Student: Which surface of the target does this antibody Fv cover?

Tutor: The target is a nitroreductase family deazaflavin-dependent oxidoreductase from Actinomycetes, and the Fv covers a patch of helix, strand and neighbouring loops that mixes charged, polar and hydrophobic side chains. All structures and outcomes here are computed, with effects on binding judged from modelled interfaces rather than measured.

Student: The target sequence is: MAPRAFALLETTGRRSGQPRLTPVGNGLDGDVFWLVSEHGTNGAYVKNLIERPQVRVKIGRHWRTGTATVLYDDDALSRRRDIDNANGLIGRADGVIFRASASSPATVRIDLHPITD

The starting Fv, numbered sequentially along each chain, is: VH: DVQLQESGPSLVKPSQTLSLTCSVTGDSITSEYWSWIRKFPGNRLEYMGYVDHSGSTYYNPSLKSRISITRDTSKNQYYLDLNSVTTEDTATYYCANYSLSYWGQGTLVTVSA VL: DIVLTQSPATLSVTPGNSVSLSCRASQSIWIVLHWYQQKSHESPRLLIKFADELESGIPSRFSGSGSGTDFTLSINSVETEDFGMYFCQQGLSLPFTFGGGTKLEIK

What does light-chain I31N, in CDR-L1, do?

Tutor: The modelled interface improves. Isoleucine only rests against target T41. Asparagine keeps that contact and hydrogen-bonds to T41, its backbone and target N42, so an amide appears to suit this polar loop. Light-chain Q27 also gains a hydrogen bond to target Y72. This becomes the baseline.

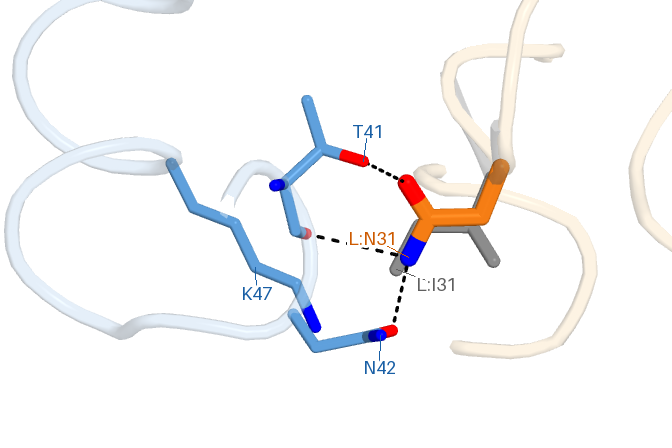
Light-chain I31N beside target T41, N42 and K47, with the old side chain gray, the new one orange and target residues blue. The close-ups each come from a single predicted structure, whose polar contacts are dashed; the discussion ignores those that don't recur across predictions.

Student: What about heavy-chain S31G + D52S with light-chain L92K?

Tutor: That variant scores far below the baseline, with no reliable pose. In the baseline, heavy-chain S31 makes a backbone hydrogen bond to target R52, heavy-chain D52 grazes target T67, and light-chain L92 lies against target V70 and Y72. Lysine may fit that hydrophobic spot poorly, but the substitutions cannot be judged separately.

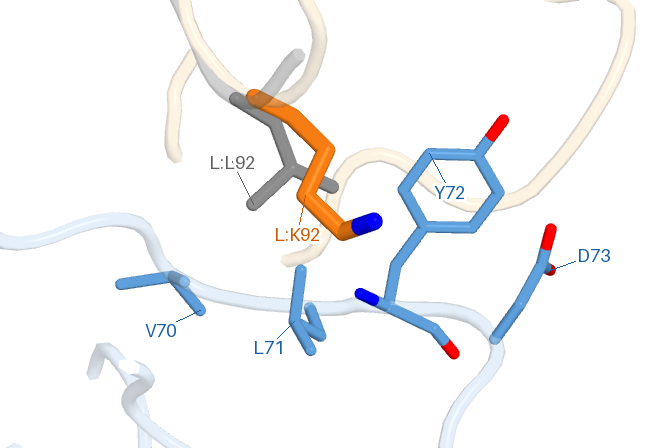
Light-chain L92K, overlaid on the baseline pose, near target V70 and Y72.

Student: And heavy-chain S31N alone, in CDR-H1?

Tutor: It scores about level with the baseline. Asparagine keeps the hydrogen bond to target R52, which comes from the binder's backbone and so plausibly survives a modest side-chain change. Serine stays.

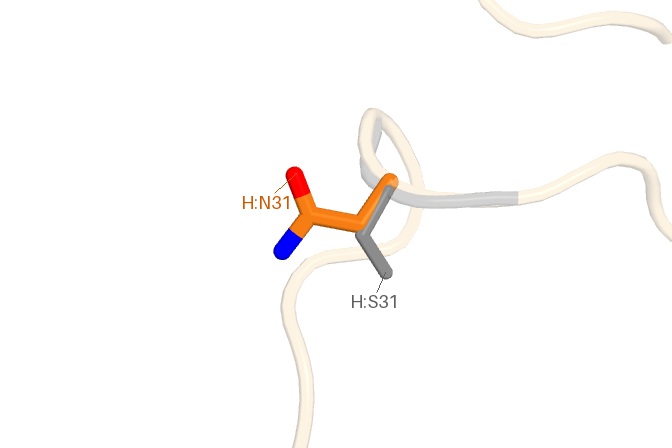
Heavy-chain S31N, with no target residue near enough to draw.

Student: How does heavy-chain Y33R, in the same loop, fare?

Tutor: It is predicted to bind far worse. The tyrosine lies across target P53, Q54 and T67 and hydrogen-bonds to T67; with arginine, the complex cannot be placed with confidence. A flexible, charged chain probably cannot replace the broad face of the ring.

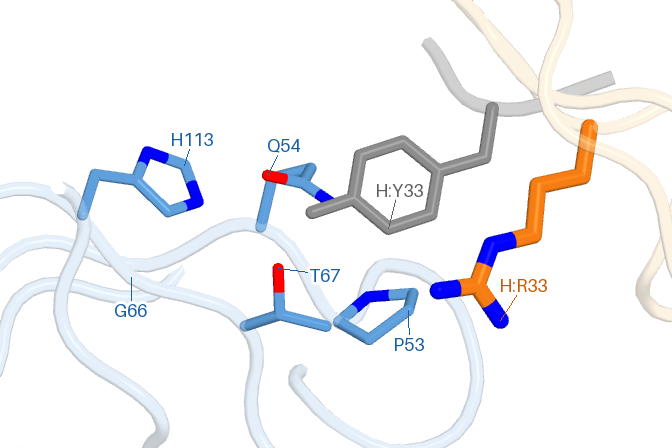
Heavy-chain Y33R near target P53, Q54 and T67.

Student: What happens with heavy-chain S31E + Y33N and light-chain N31H?

Tutor: The modelled interface deteriorates sharply, leaving no trustworthy pose. The ring over target P53 is gone, the amide bonded to target T41 and N42 is replaced, and an acid arrives near target R52. Losing the ring is a likely contributor, though its share is unknown.

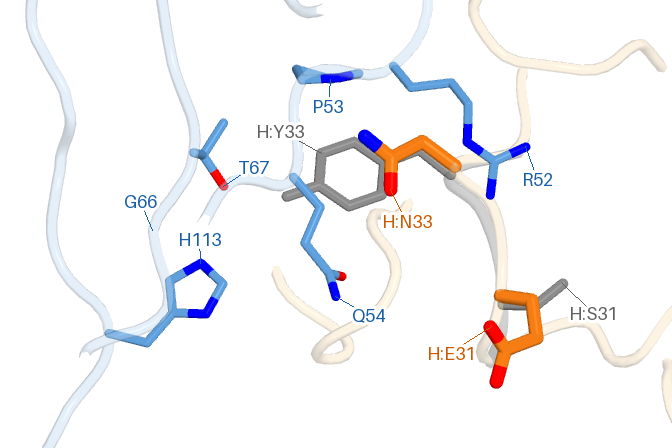
Heavy-chain Y33N + S31E, overlaid on the baseline pose, near target R52, P53, Q54 and T67.

Student: What about heavy-chain Y98K + S99G with light-chain L54T?

Tutor: This scores far below the baseline, and its pose is uncertain. In CDR-H3, Y98 normally touches target P53 and S99 touches target E51, while light-chain L54 has no lasting target contact. Giving up a ring and loosening the loop with glycine could each disturb that fit.

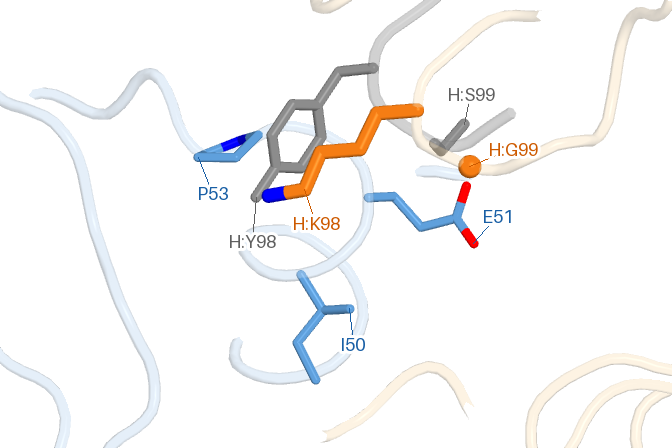
Heavy-chain Y98K + S99G near target I50, E51 and P53.

Student: And heavy-chain Y33N with light-chain K49Y + S93W?

Tutor: Predicted binding is far worse, with no dependable arrangement of the complex. Besides removing the heavy-chain tyrosine, this takes away the salt bridge from light-chain framework K49 to target E51 and puts a bulky ring where light-chain S93 meets target Y72. Any of these could matter.

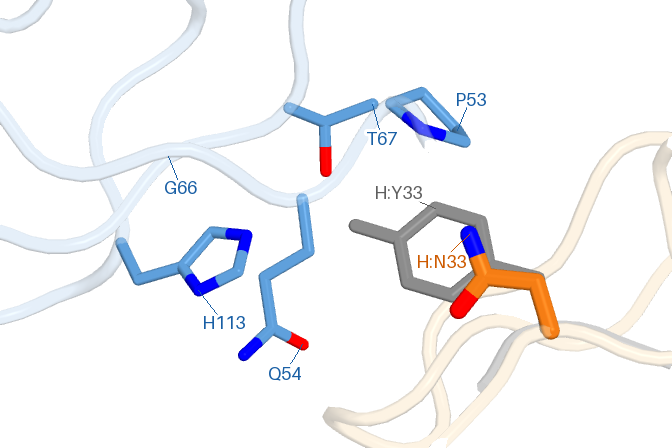
Heavy-chain Y33N, overlaid on the baseline pose, near target P53, Q54 and T67.

Student: What does light-chain F50G, in CDR-L2, do?

Tutor: The modelled interface deteriorates greatly. Phenylalanine nestles against target R14, K47 and I50, where it can cover both the isoleucine and the hydrocarbon stems of the charged residues. Glycine offers no side chain to do that, which may be why no convincing pose emerges.

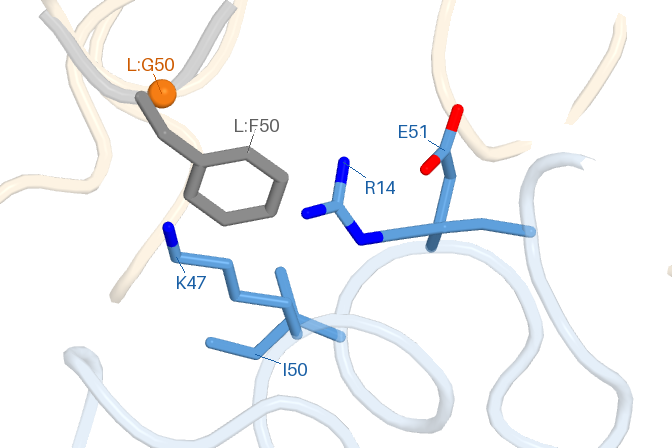
Light-chain F50G, overlaid on the baseline pose, near target R14, K47, I50 and E51.

Student: How about heavy-chain H53L with light-chain F50E + L92W?

Tutor: It scores far below the baseline and has no credible pose. Leucine cannot make the histidine's hydrogen bonds to target Q54 and H113, glutamate replaces the ring on target I50, and tryptophan adds bulk by target V70 and Y72. The ring is a suspect, given the glycine result, but is not isolated here.

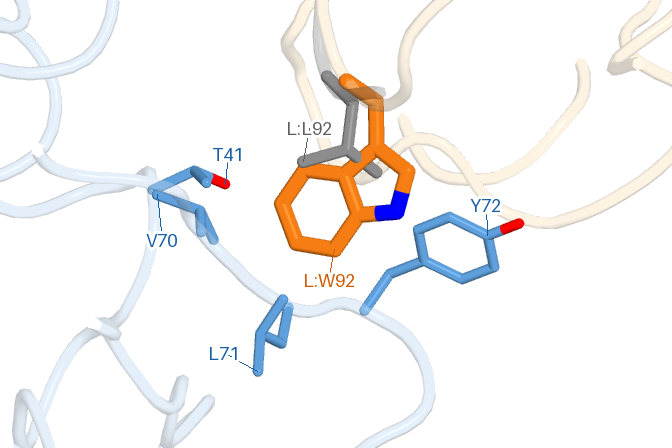
Light-chain L92W, overlaid on the baseline pose, near target T41, V70 and Y72.

Student: What about heavy-chain H53P + S56R with light-chain W30F?

Tutor: This variant is predicted to bind better and becomes the baseline. In CDR-H2, proline gives up the histidine's hydrogen bonds and only brushes target R52 and Q54, while arginine reaches target H113 from a position that had no steady contact. Heavy-chain S54 now hydrogen-bonds to target Q54. Heavy-chain Y33 leaves target T67, meets target R52 and bonds to the Q54 backbone, while heavy-chain E32 stops resting on R52.

In CDR-L1, phenylalanine keeps target T41 and Y72 but loses V70 and A106. The rearrangement around target Q54 may help, although no single substitution can take the credit.

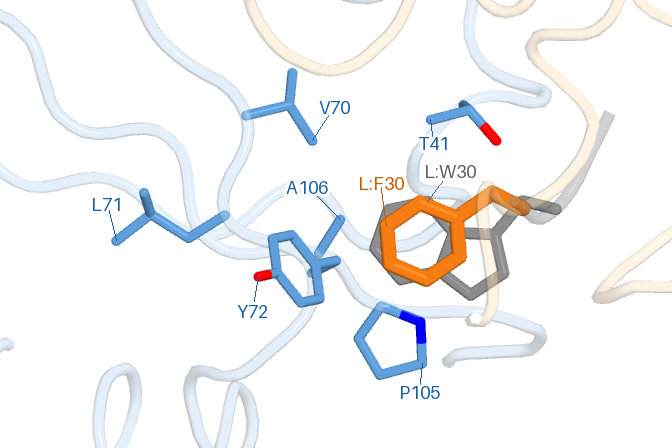
Light-chain W30F near target T41, V70, Y72 and A106.

Student: And light-chain F30W + N31G + E55L?

Tutor: The modelled interface deteriorates. Tryptophan regains target V70 and A106, but glycine loses the hold on target T41 and N42. Light-chain position 55 has no steady contact either way. Elsewhere, heavy-chain S99 leaves target E51, and light-chain K49 approaches the similarly charged target R14. The lost hydrogen bonds are a plausible cause.

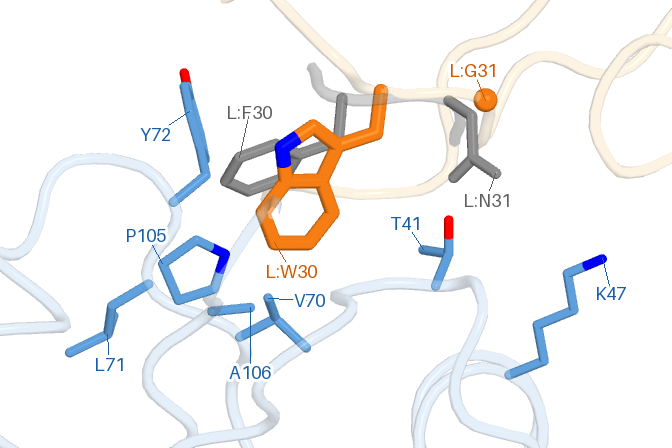
Light-chain F30W + N31G near target T41, V70, Y72 and A106.

Student: How does heavy-chain P53I with light-chain F30D + N31I compare?

Tutor: It scores far below the baseline. The heavy-chain isoleucine contacts target Q54, but heavy-chain S54 loses its bond there, and heavy-chain Y33 trades target R52 for T67. Aspartate hydrogen-bonds to target T41 but leaves Y72, which gains a bond from light-chain S28. The light-chain isoleucine merely touches target T41. The new bonds seem not to repay the lost ring and amide.

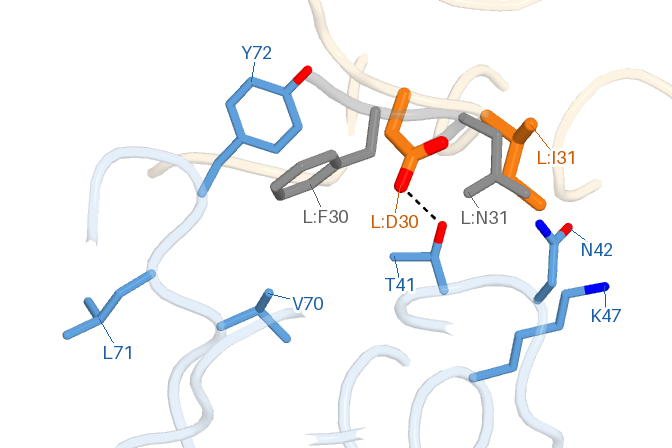
Light-chain N31I + F30D near target T41, N42 and Y72.

Student: What about heavy-chain R56Y with light-chain F50R + E53D?

Tutor: Predicted binding is far worse, and no pose is well supported. Heavy-chain R56, which touched target H113, is replaced. Light-chain E53 forms salt bridges with target R14, R15 and K47, which a shorter aspartate may struggle to reach, and the new arginine trades a ring for positive charge beside that basic cluster. Their separate effects are unresolved.

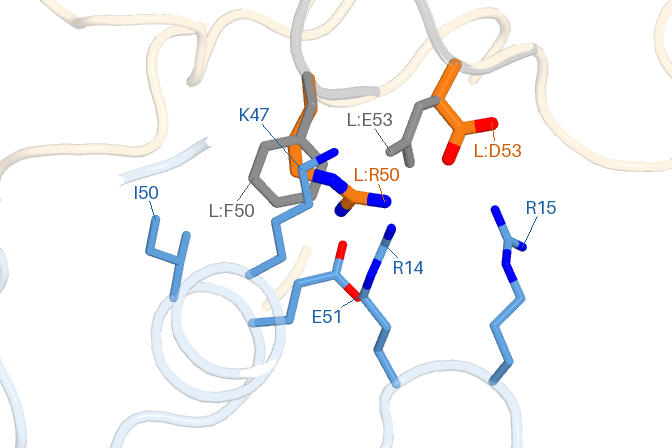
Light-chain F50R + E53D, overlaid on the baseline pose, near target R14, R15, K47 and I50.

Student: And heavy-chain Y33R + P53N with light-chain F50E?

Tutor: The modelled interface deteriorates severely, without a reliable pose. Both the ring on target R52, P53 and Q54 and the ring against target I50 give way to charges. Heavy-chain Y33R was already costly alone, so this says little about the asparagine replacing the lightly touching proline.

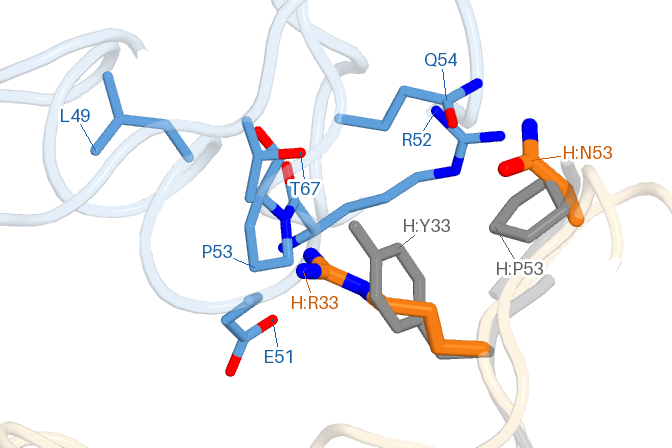
Heavy-chain Y33R + P53N, overlaid on the baseline pose, near target R52, P53 and Q54.

Student: What does light-chain F50K do alone?

Tutor: It scores far below the baseline, and the model cannot settle on a pose. Lysine could in principle pair with target E51, but it gives up the ring's fit against target R14, K47, I50 and E51, and may be repelled by the basic residues.

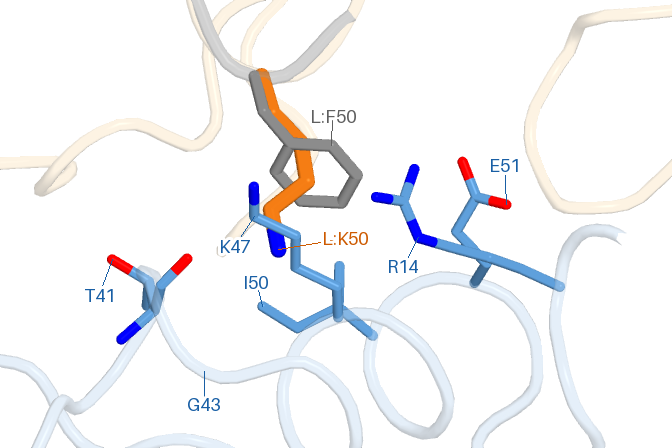
Light-chain F50K, overlaid on the baseline pose, near target R14, K47, I50 and E51.

Student: And light-chain F50D?

Tutor: It is predicted to bind far worse, again with an uncertain pose. An acid might seem suited to target R14 and K47, but it covers target I50 poorly and sits near target E51. With glycine and both charges faring badly, the common cause is probably loss of the hydrophobic ring.

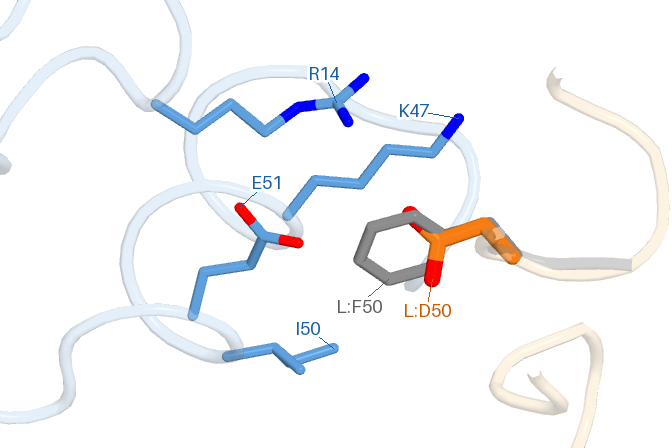
Light-chain F50D, overlaid on the baseline pose, near target R14, K47, I50 and E51.

Student: Which design comes out best overall?

Tutor: The one carrying heavy-chain H53P + S56R and light-chain W30F + I31N. It has a confidently modelled interface and is predicted to bind far better than the start.

Its sequence is: VH: DVQLQESGPSLVKPSQTLSLTCSVTGDSITSEYWSWIRKFPGNRLEYMGYVDPSGRTYYNPSLKSRISITRDTSKNQYYLDLNSVTTEDTATYYCANYSLSYWGQGTLVTVSA VL: DIVLTQSPATLSVTPGNSVSLSCRASQSIFNVLHWYQQKSHESPRLLIKFADELESGIPSRFSGSGSGTDFTLSINSVETEDFGMYFCQQGLSLPFTFGGGTKLEIK

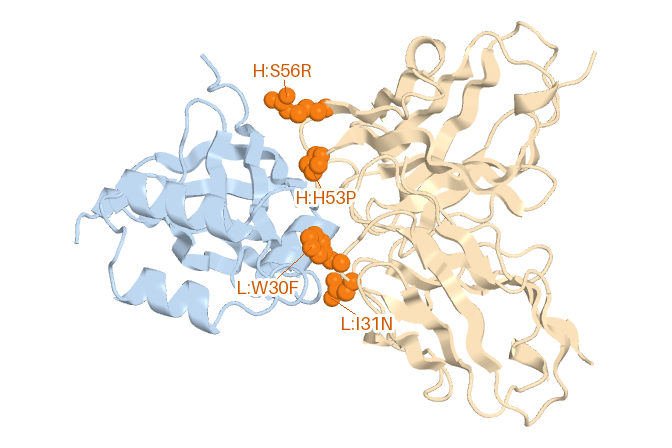
The whole final complex, with the target pale blue, the binder pale orange and side chains that differ from the start as orange spheres.

Student: So what does this target want from a binder?

Tutor: The predictions favor aromatic rings at heavy-chain 33, over target R52, P53 and Q54, and at light-chain 50, against target I50 and its charged neighbours. They also favor an amide at light-chain 31 to hydrogen-bond with target T41 and N42. These have the clearest support, from single substitutions.

With less certainty, they favor a ring at light-chain 30 and leucine at light-chain 92 by target Y72, tyrosine at heavy-chain 98 by target P53, and the pairing of heavy-chain P53 and R56 near target Q54 and H113. Charges appear best placed at light-chain K49, facing target E51, and light-chain E53, facing the basic cluster. Heavy-chain 31 tolerates serine or asparagine. Above all, the predictions argue against replacing the interface's rings with small or charged side chains, even where an opposite charge lies nearby.